# A minibinder for the cyclin-dependent kinases regulatory subunit

The target is the cyclin-dependent kinases regulatory subunit from Dikarya.

Target sequence: MSRSDPPRLLTASERARLEEFIDQIHYSPRYADDEFEYRHVMLPKAMLKVIPRDYFNPETGTLRILKEEEWRGLGITQSLGWEMYEVHVPEPHILLFKREKDYQLKYAQRR

Starting binder: MELSEEDRKFLRKELRKIYPRMVELLRKNGFDVNDPRVQRRMRKVLKIVRTFFREQGPEAFLSSGIVEIMVTHHMRRMVRKLRQ

Computed backbone of the complex, before any changes:
């Protein structure tokens, strides 16, 4: 799926199947380098079995890089500016997010 | 956040564990660890870990497995950046 494609939104039935996992999603503290803030989001492994197949990269078998609307639709809740940029290859239920440093200071209350 | 002497000593000990892992990975990928460009990239990885410790403290550092994920990911990113 190209980055320019519209987001693939979940159907109501797909969303309902995911609801039992939302409280099991874990969020790491933030950390930073000179350019970005980072956060890891750990999905329950069983959740991966219920996520629709077109959310996966067929070549790797891991989640593809999801658009904001897509990962929010899975139930991941975090403030504005976060971008999924990688799946942690050794443990592919761990999603890696980054955000421009000082985002909240520069762009507060952006939608 | 200002670190106590105890925390600084603990952090130094943990960074000494990380450093050889970076050296091994770099040498395996054909890089000279004495090259200033390589040294600069290694310091960036250590800075991420050090900054995390300063911001979140030793309890967060020891729990959750976040440091292992952080180190693993940024060491691999270091190699990718050096290849470019």
């Amino acid at each position: 799926m190209s980055r320019s494609d519209p987001p693939r939104l979940l159907t109501a039935s797909e969303r309902a199947r995911l609801e039992e996992f939302i409280d099991q999603i874990h969020y790491s503290p933030r950390y930073a380098d000179d350019e970005f803030e980072y956060r890891h989001v750990m999905l329950p492994k069983a959740m991966l079995k219920v996520i629709p197949r077109d959310y996966f990269n067929p070549e790797t078998g891991t989640l593809r890089i999801l658009k904001e609307e897509e990962w929010r639709g899975l139930g991941i809740t975090q403030s504005l500016g976060w971008e999924m940029y990688e799946v942690h290859v050794p443990e592919p239920h761990i999603l890696l997010f980054k955000r421009e440093k000082d985002y909240q200071l520069k762009y507060a209350q952006r939608r | 956040m200002e670190l106590s002497e105890e925390d600084r000593k603990f952090l130094r000990k943990e960074l000494r564990k990380i450093y050889p892992r970076m050296v091994e990975l770099l040498r395996k990928n054909g890089f000279d660890v004495n090259d200033p460009r390589v040294q600069r990239r290694m310091r960036k990885v250590l800075k991420i870990v050090r900054t995390f410790f300063r911001e979140q403290g030793p309890e967060a550092f020891l729990s959750s497995g976040i440091v292992e994920i952080m180190v693993t990911h940024h060491m691999r990113r270091m190699v990718r950046k050096l290849r470019q």

All structures and outcomes here are computed, and none has been confirmed by experiment.

## The target surface from Pro29 to His88

What does I66V+T72F do to the starting design? On the binder's fourth helix, Ile66 rests against target Ser28 and Pro29, and Thr72 against target His88.

Result: Predicted affinity rises sharply, and this variant becomes the current lead. Phe72 covers target His88 and Pro90, Val66 only grazes the target, and binder Arg77 gains a salt bridge to target Glu35. The aromatic ring may bury more of the target loop, but the two changes are not tested separately.

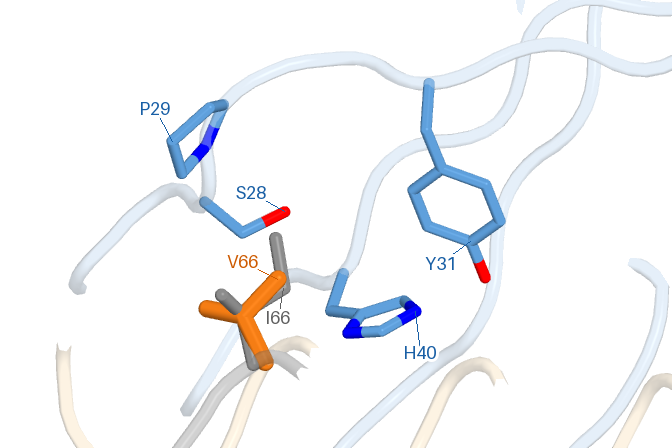
I66V with target Ser28, Pro29, Tyr31 and His40, showing the old side chain in gray, the new one in orange and the target's residues in blue. In every panel, a dashed line is a polar contact in that particular model; the text counts only contacts that most of the models share.

How does A60V+I69L fare? Binder Ala60, on the third helix, has no lasting target contact, while Ile69 sits among target His40, His88 and Ile94.

Result: This is a much poorer predicted binder than the current lead. Leu69 keeps the same neighbors and Val60 reaches target Pro29, but binder Arg77 loses its salt bridges to target Asp33 and Glu35. Either change might shift how the binder sits.

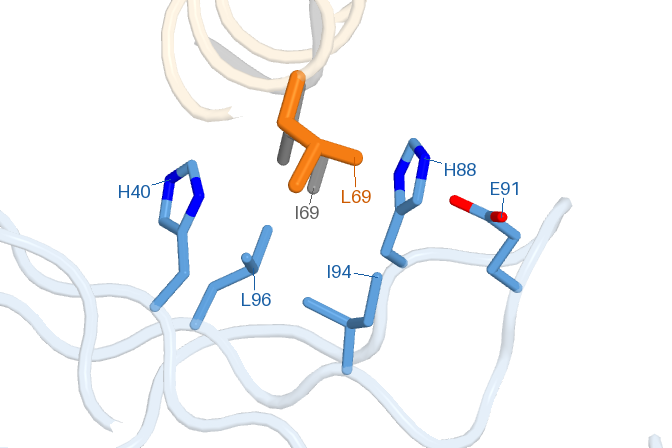
I69L among target His40, His88, Ile94 and Leu96.

What follows from F52E? Phe52, on the binder's second helix, lies against target Pro29 and Tyr31.

Result: The change is predicted to be strongly deleterious. The variant cannot be placed reliably on the target, so its contacts are unknown. A charged carboxylate is probably a poor substitute for a ring beside proline and tyrosine.

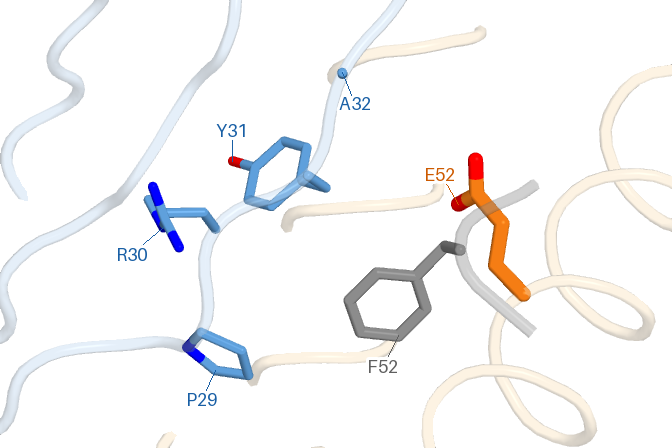
F52E beside target Pro29, Arg30, Tyr31 and Ala32.

What happens with I48G+I69N? Binder Ile48, on the second helix, touches target Tyr31 and Asp33, and Ile69 meets target His40, His88 and Ile94.

Result: Predicted affinity falls steeply, and no dependable binding arrangement emerges. Both changes remove nonpolar surface, and glycine can also loosen a helix, so either could be responsible.

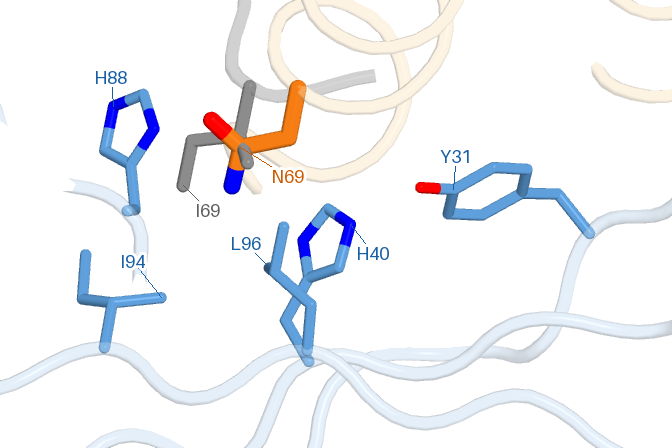
I69N near target His40, His88 and Ile94, with the variant overlaid on the earlier design's pose.

What is the effect of H73W? Binder His73 forms hydrogen bonds with target Glu86 and His88 and leans on target Leu96.

Result: Tryptophan is predicted to destabilize the complex greatly. It still touches target Glu86 and Leu96, but the hydrogen bonds and the contact with target His88 disappear. The site seems to suit a compact polar ring better than a bulky one.

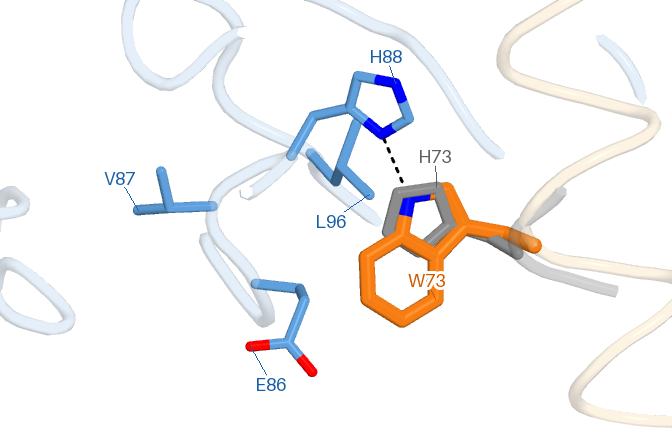
H73W next to target Glu86, His88 and Leu96.

## The target loops around Asp33 and Pro90

How does the complex respond to I48V? Binder Ile48 contacts target Tyr31 and Asp33, and valine is one carbon smaller.

Result: The variant is a better predicted binder and takes over as the current lead. Val48 keeps target Asp33 but leaves Tyr31. Binder Lys44 and Lys81 gain salt bridges to target Glu35's acidic loop, at Asp34 and Glu35 respectively, and binder His74 forms a hydrogen bond to target Asp33. The smaller side chain may let both helices settle closer to this loop.

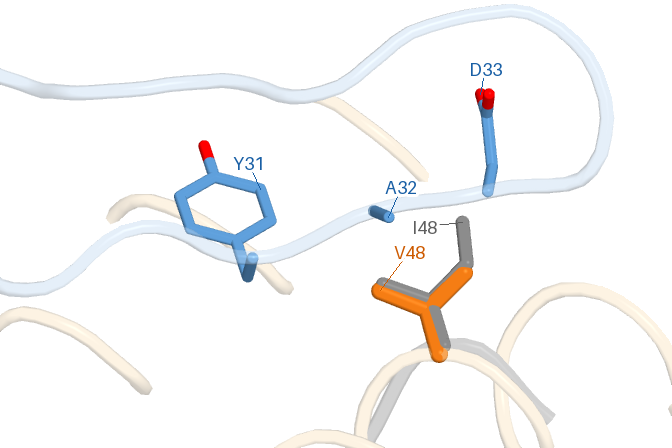
I48V alongside target Tyr31, Ala32 and Asp33.

What comes of F72V+H73W? Binder Phe72 covers target His88 and Pro90, while His73 touches target Glu86 and Leu96 and hydrogen-bonds to target His88.

Result: There is a large fall in predicted affinity. Val72 makes no lasting contact, and Trp73 moves over to target Tyr38 and Tyr85. H73W is already costly alone, so the valine's share is unclear.

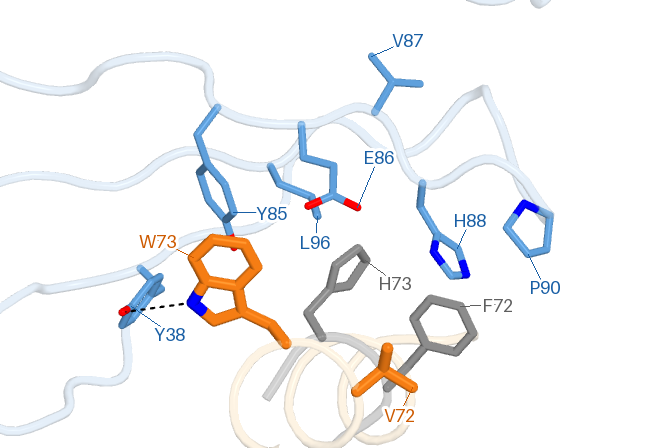
F72V+H73W with target Tyr38, Tyr85, His88 and Pro90.

What does E68R do? Binder Glu68, on the fourth helix, has no regular partner on the target, and this change reverses its charge.

Result: The change is predicted to be neutral and is not kept. Arg68 does form a salt bridge with target Glu91. Such a pair may gain only about as much as it costs to displace water and restrain a flexible side chain.

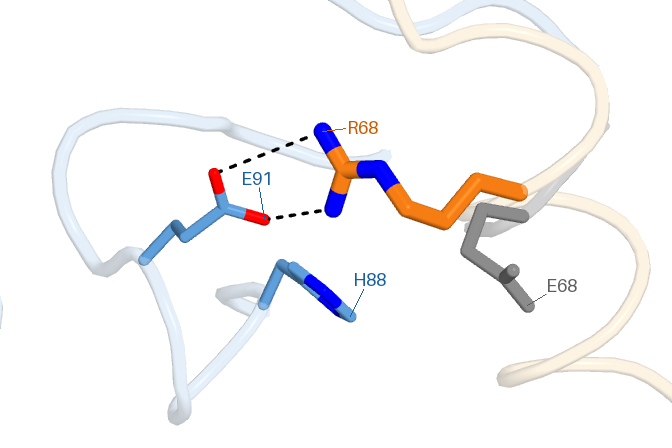
E68R near target His88 and Glu91.

How does F72S+H74F compare with the current lead? Binder Phe72 lies over target His88 and Pro90, and His74 contacts target Tyr31 and Tyr38 while hydrogen-bonding to target Asp33.

Result: It is a far poorer predicted binder. Ser72 only brushes its site, and Phe74 keeps the aromatic neighbors but cannot supply the hydrogen bond. Binder His73 also loses its bond to target His88. Lost packing and lost polar contacts could both contribute.

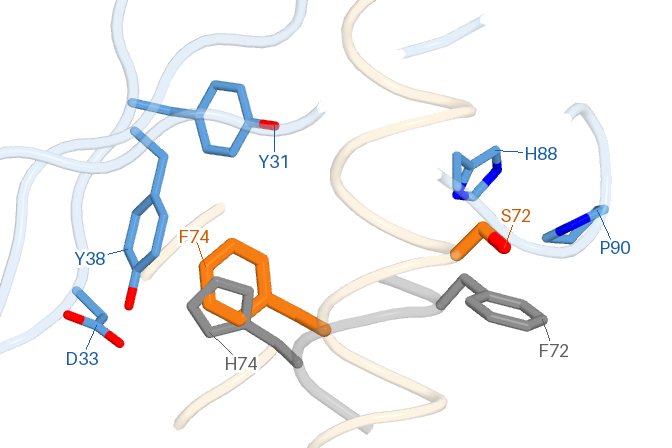
F72S+H74F with target Tyr31, Asp33, Tyr38, His88 and Pro90.

Where does R77W+K81H take the design? Binder Arg77 forms a salt bridge with target Asp33 and a hydrogen bond with target Tyr38, while binder Lys81 pairs with target Glu35.

Result: Together the changes are predicted to destabilize the complex severely. Neither new residue holds a target contact, and binder Lys44 parts from target Asp34. This suggests that the acidic loop favors positive charge on this end of the fourth helix.

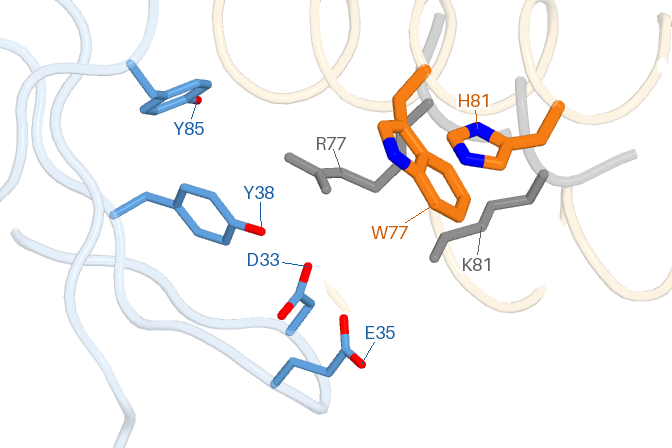
R77W+K81H facing target Asp33, Glu35 and Tyr38.

## The binder's fourth helix and its second-helix neighbors

What is the outcome of I69A? Binder Ile69 fills the space by target His88 and the strand residues His40 and Ile94.

Result: Predicted affinity drops a long way. Ala69 reaches only target His88. Because this change comes alone, it is good evidence that nonpolar bulk against the target's strands matters in the model.

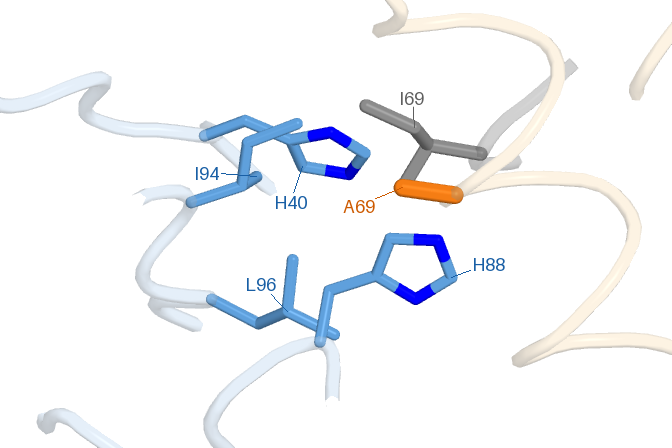
I69A amid target His40, His88, Ile94 and Leu96.

What does F72V+R77Q bring? Binder Phe72 spans target His88 and Pro90, and Arg77 engages target Asp33 and Tyr38.

Result: The pair is predicted to be highly deleterious. Val72 touches target His88 but misses Pro90, and Gln77 keeps the hydrogen bond to target Tyr38 without the salt bridge. Reduced coverage, lost charge or both may explain it.

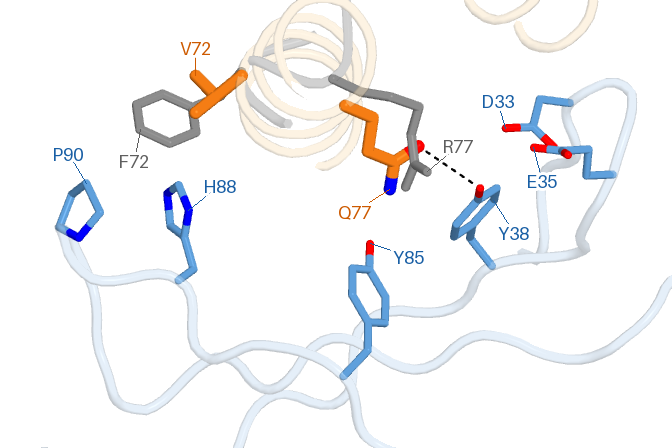
F72V+R77Q with target Asp33, Tyr38, His88 and Pro90.

How does Q56L turn out? Gln56, on the binder's second helix, rests on target Pro29.

Result: Leucine makes this a much poorer predicted binder, with no trustworthy placement on the target. A polar side chain may be preferred here, although the contact with proline does not explain so large a loss.

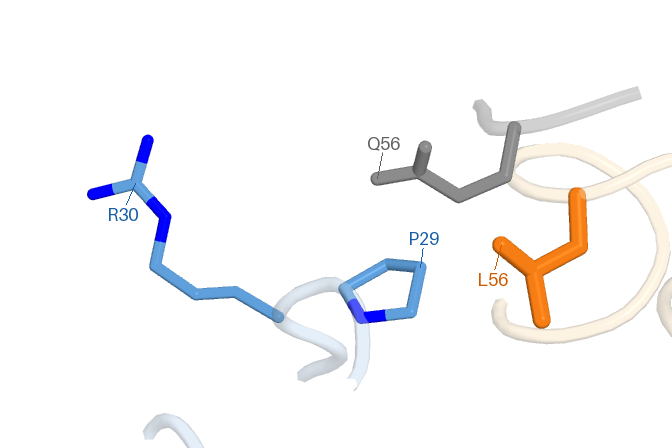
Q56L beside target Pro29 and Arg30.

What happens with H74Q? Binder His74 sits against target Tyr31 and Tyr38 and shares a hydrogen bond with target Asp33.

Result: The change is predicted to stabilize the complex and joins the current lead. Gln74 keeps the hydrogen bond and gives up the tyrosine contacts, while binder Arg77 presses against target Asp33 and adds a salt bridge to target Asp34, which binder Lys47 releases. The flexible amide may leave the arginine more room at the acidic loop.

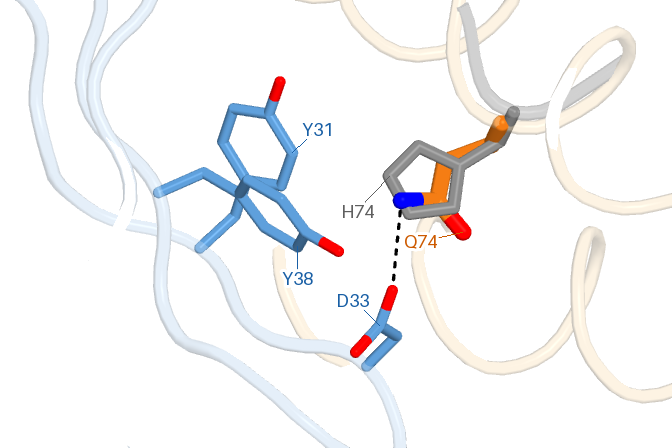
H74Q near target Tyr31, Asp33 and Tyr38.

## The target loop from Pro29 to Glu35

What is the effect of K44R? Lys44, on the binder's second helix, forms a salt bridge with target Asp34.

Result: Predicted affinity is essentially unchanged, so lysine stays. Arg44 makes the same bridge, suggesting that either positive side chain can serve.

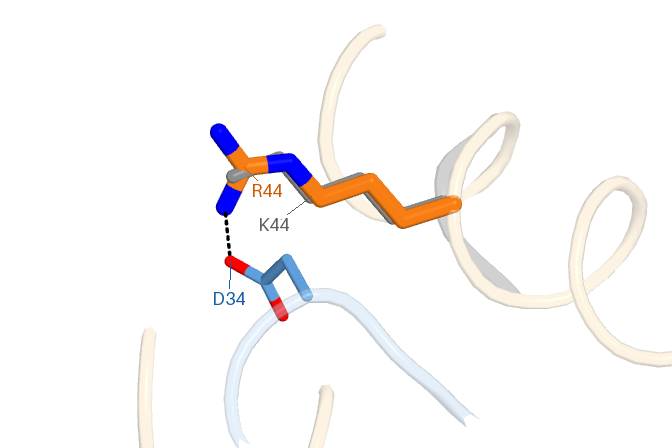
K44R opposite target Asp34.

How does Q56E+F72Q fare? Binder Gln56 touches target Pro29, and Phe72 lies across target His88 and Pro90.

Result: The variant is a poorer predicted binder. Glu56 still meets target Pro29, but Gln72 hardly reaches its site, and binder His73 loses target Leu96 and its hydrogen bond to target His88. Removing the ring is a plausible cause, though the added negative charge cannot be excluded.

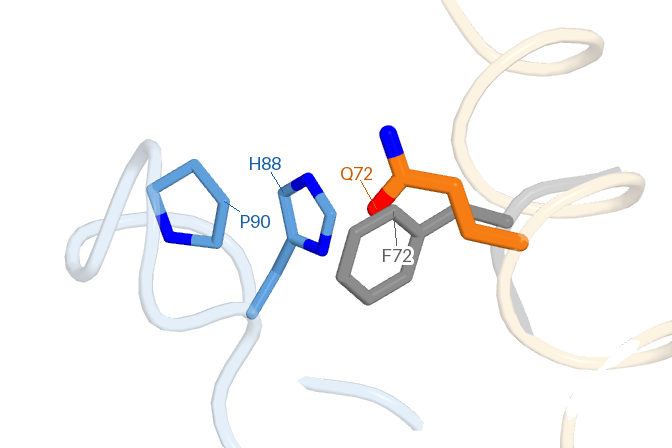
F72Q next to target His88 and Pro90.

What follows from F52Y? Binder Phe52 contacts target Pro29 and Tyr31, and tyrosine adds a hydroxyl to its ring.

Result: The swap is predicted to be neutral, and phenylalanine is retained. Tyr52 has the same partners, so the ring probably does the work while the hydroxyl adds little.

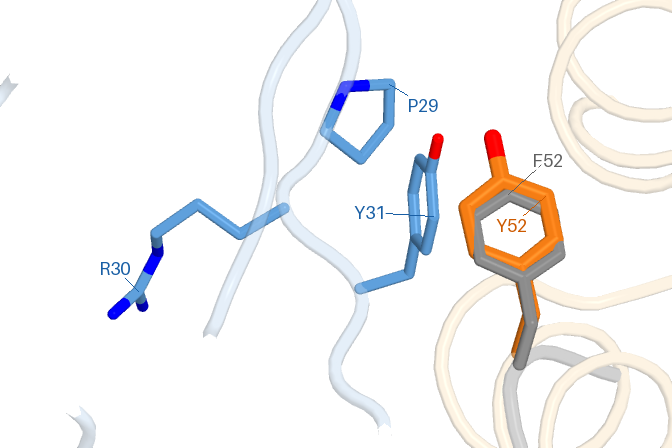
F52Y against target Pro29, Arg30 and Tyr31.

What does Q56N do? Binder Gln56 leans on target Pro29, and asparagine carries the same amide on a shorter arm.

Result: Predicted affinity holds about level, and the current lead keeps glutamine. Asn56 still touches target Pro29, consistent with a site that accepts an uncharged amide of either length.

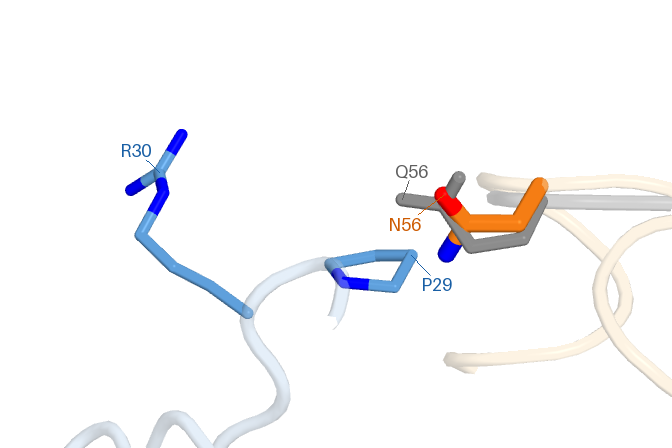
Q56N by target Pro29 and Arg30.

What comes of V48M+R77K? Binder Val48 now touches target Ala32 and Asp33, and Arg77 forms salt bridges with target Asp33, Asp34 and Glu35.

Result: The combination is predicted to be deleterious and is set aside. Met48 contacts target Tyr31 and Asp33, while Lys77 hydrogen-bonds to target Tyr38 and bridges to Asp33 and Glu35 but not Asp34. Binder Phe52 loses target Tyr31, and binder Gln74 its bond to target Asp33. Methionine's length or lysine's smaller charged group could each disturb the fit.

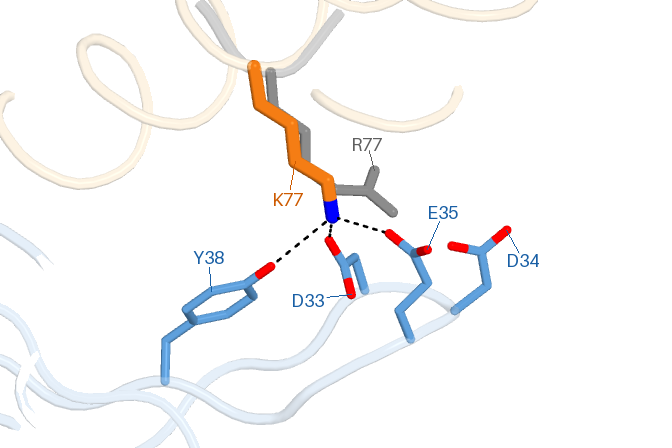
R77K with target Asp33, Asp34, Glu35 and Tyr38.

## What this target wants from a binder

The best design overall carries I48V+I66V+T72F+H74Q. It is a far better predicted binder than the start, and its interface is modelled with confidence.

Final binder: MELSEEDRKFLRKELRKIYPRMVELLRKNGFDVNDPRVQRRMRKVLKVVRTFFREQGPEAFLSSGVVEIMVFHQMRRMVRKLRQ

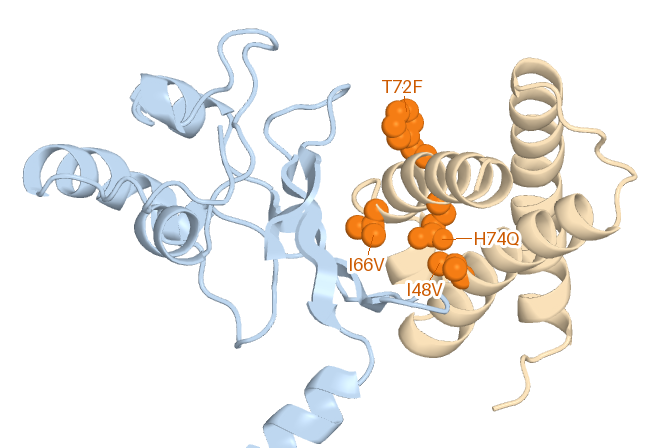
The whole final complex, with the target in pale blue, the binder in pale orange and the side chains that differ from the start as orange spheres.

The predictions favor well-fitted nonpolar contacts: binder Ile69 against target His40, His88 and Ile94, and phenylalanine or tyrosine at binder position 52 against target Pro29 and Tyr31. They also appear to favor binder Phe72 over target His88 and Pro90, although that position only ever changes together with another. Beside it, binder His73 offers a compact ring that hydrogen-bonds to target His88.

At the target's acidic Asp33, Asp34 and Glu35, the predictions favor positive charge from binder Arg77, Lys81 and either lysine or arginine at 44. Nearby on the binder, they prefer valine to isoleucine at 48 and glutamine to histidine at 74. An uncharged amide suits binder position 56, next to target Pro29.

In the binder, they argue against glutamate at 52, leucine at 56, alanine at 69, tryptophan at 73 and removing the positive charges at 77 and 81 together. An extra salt bridge, as from binder Arg68, does not necessarily raise predicted affinity.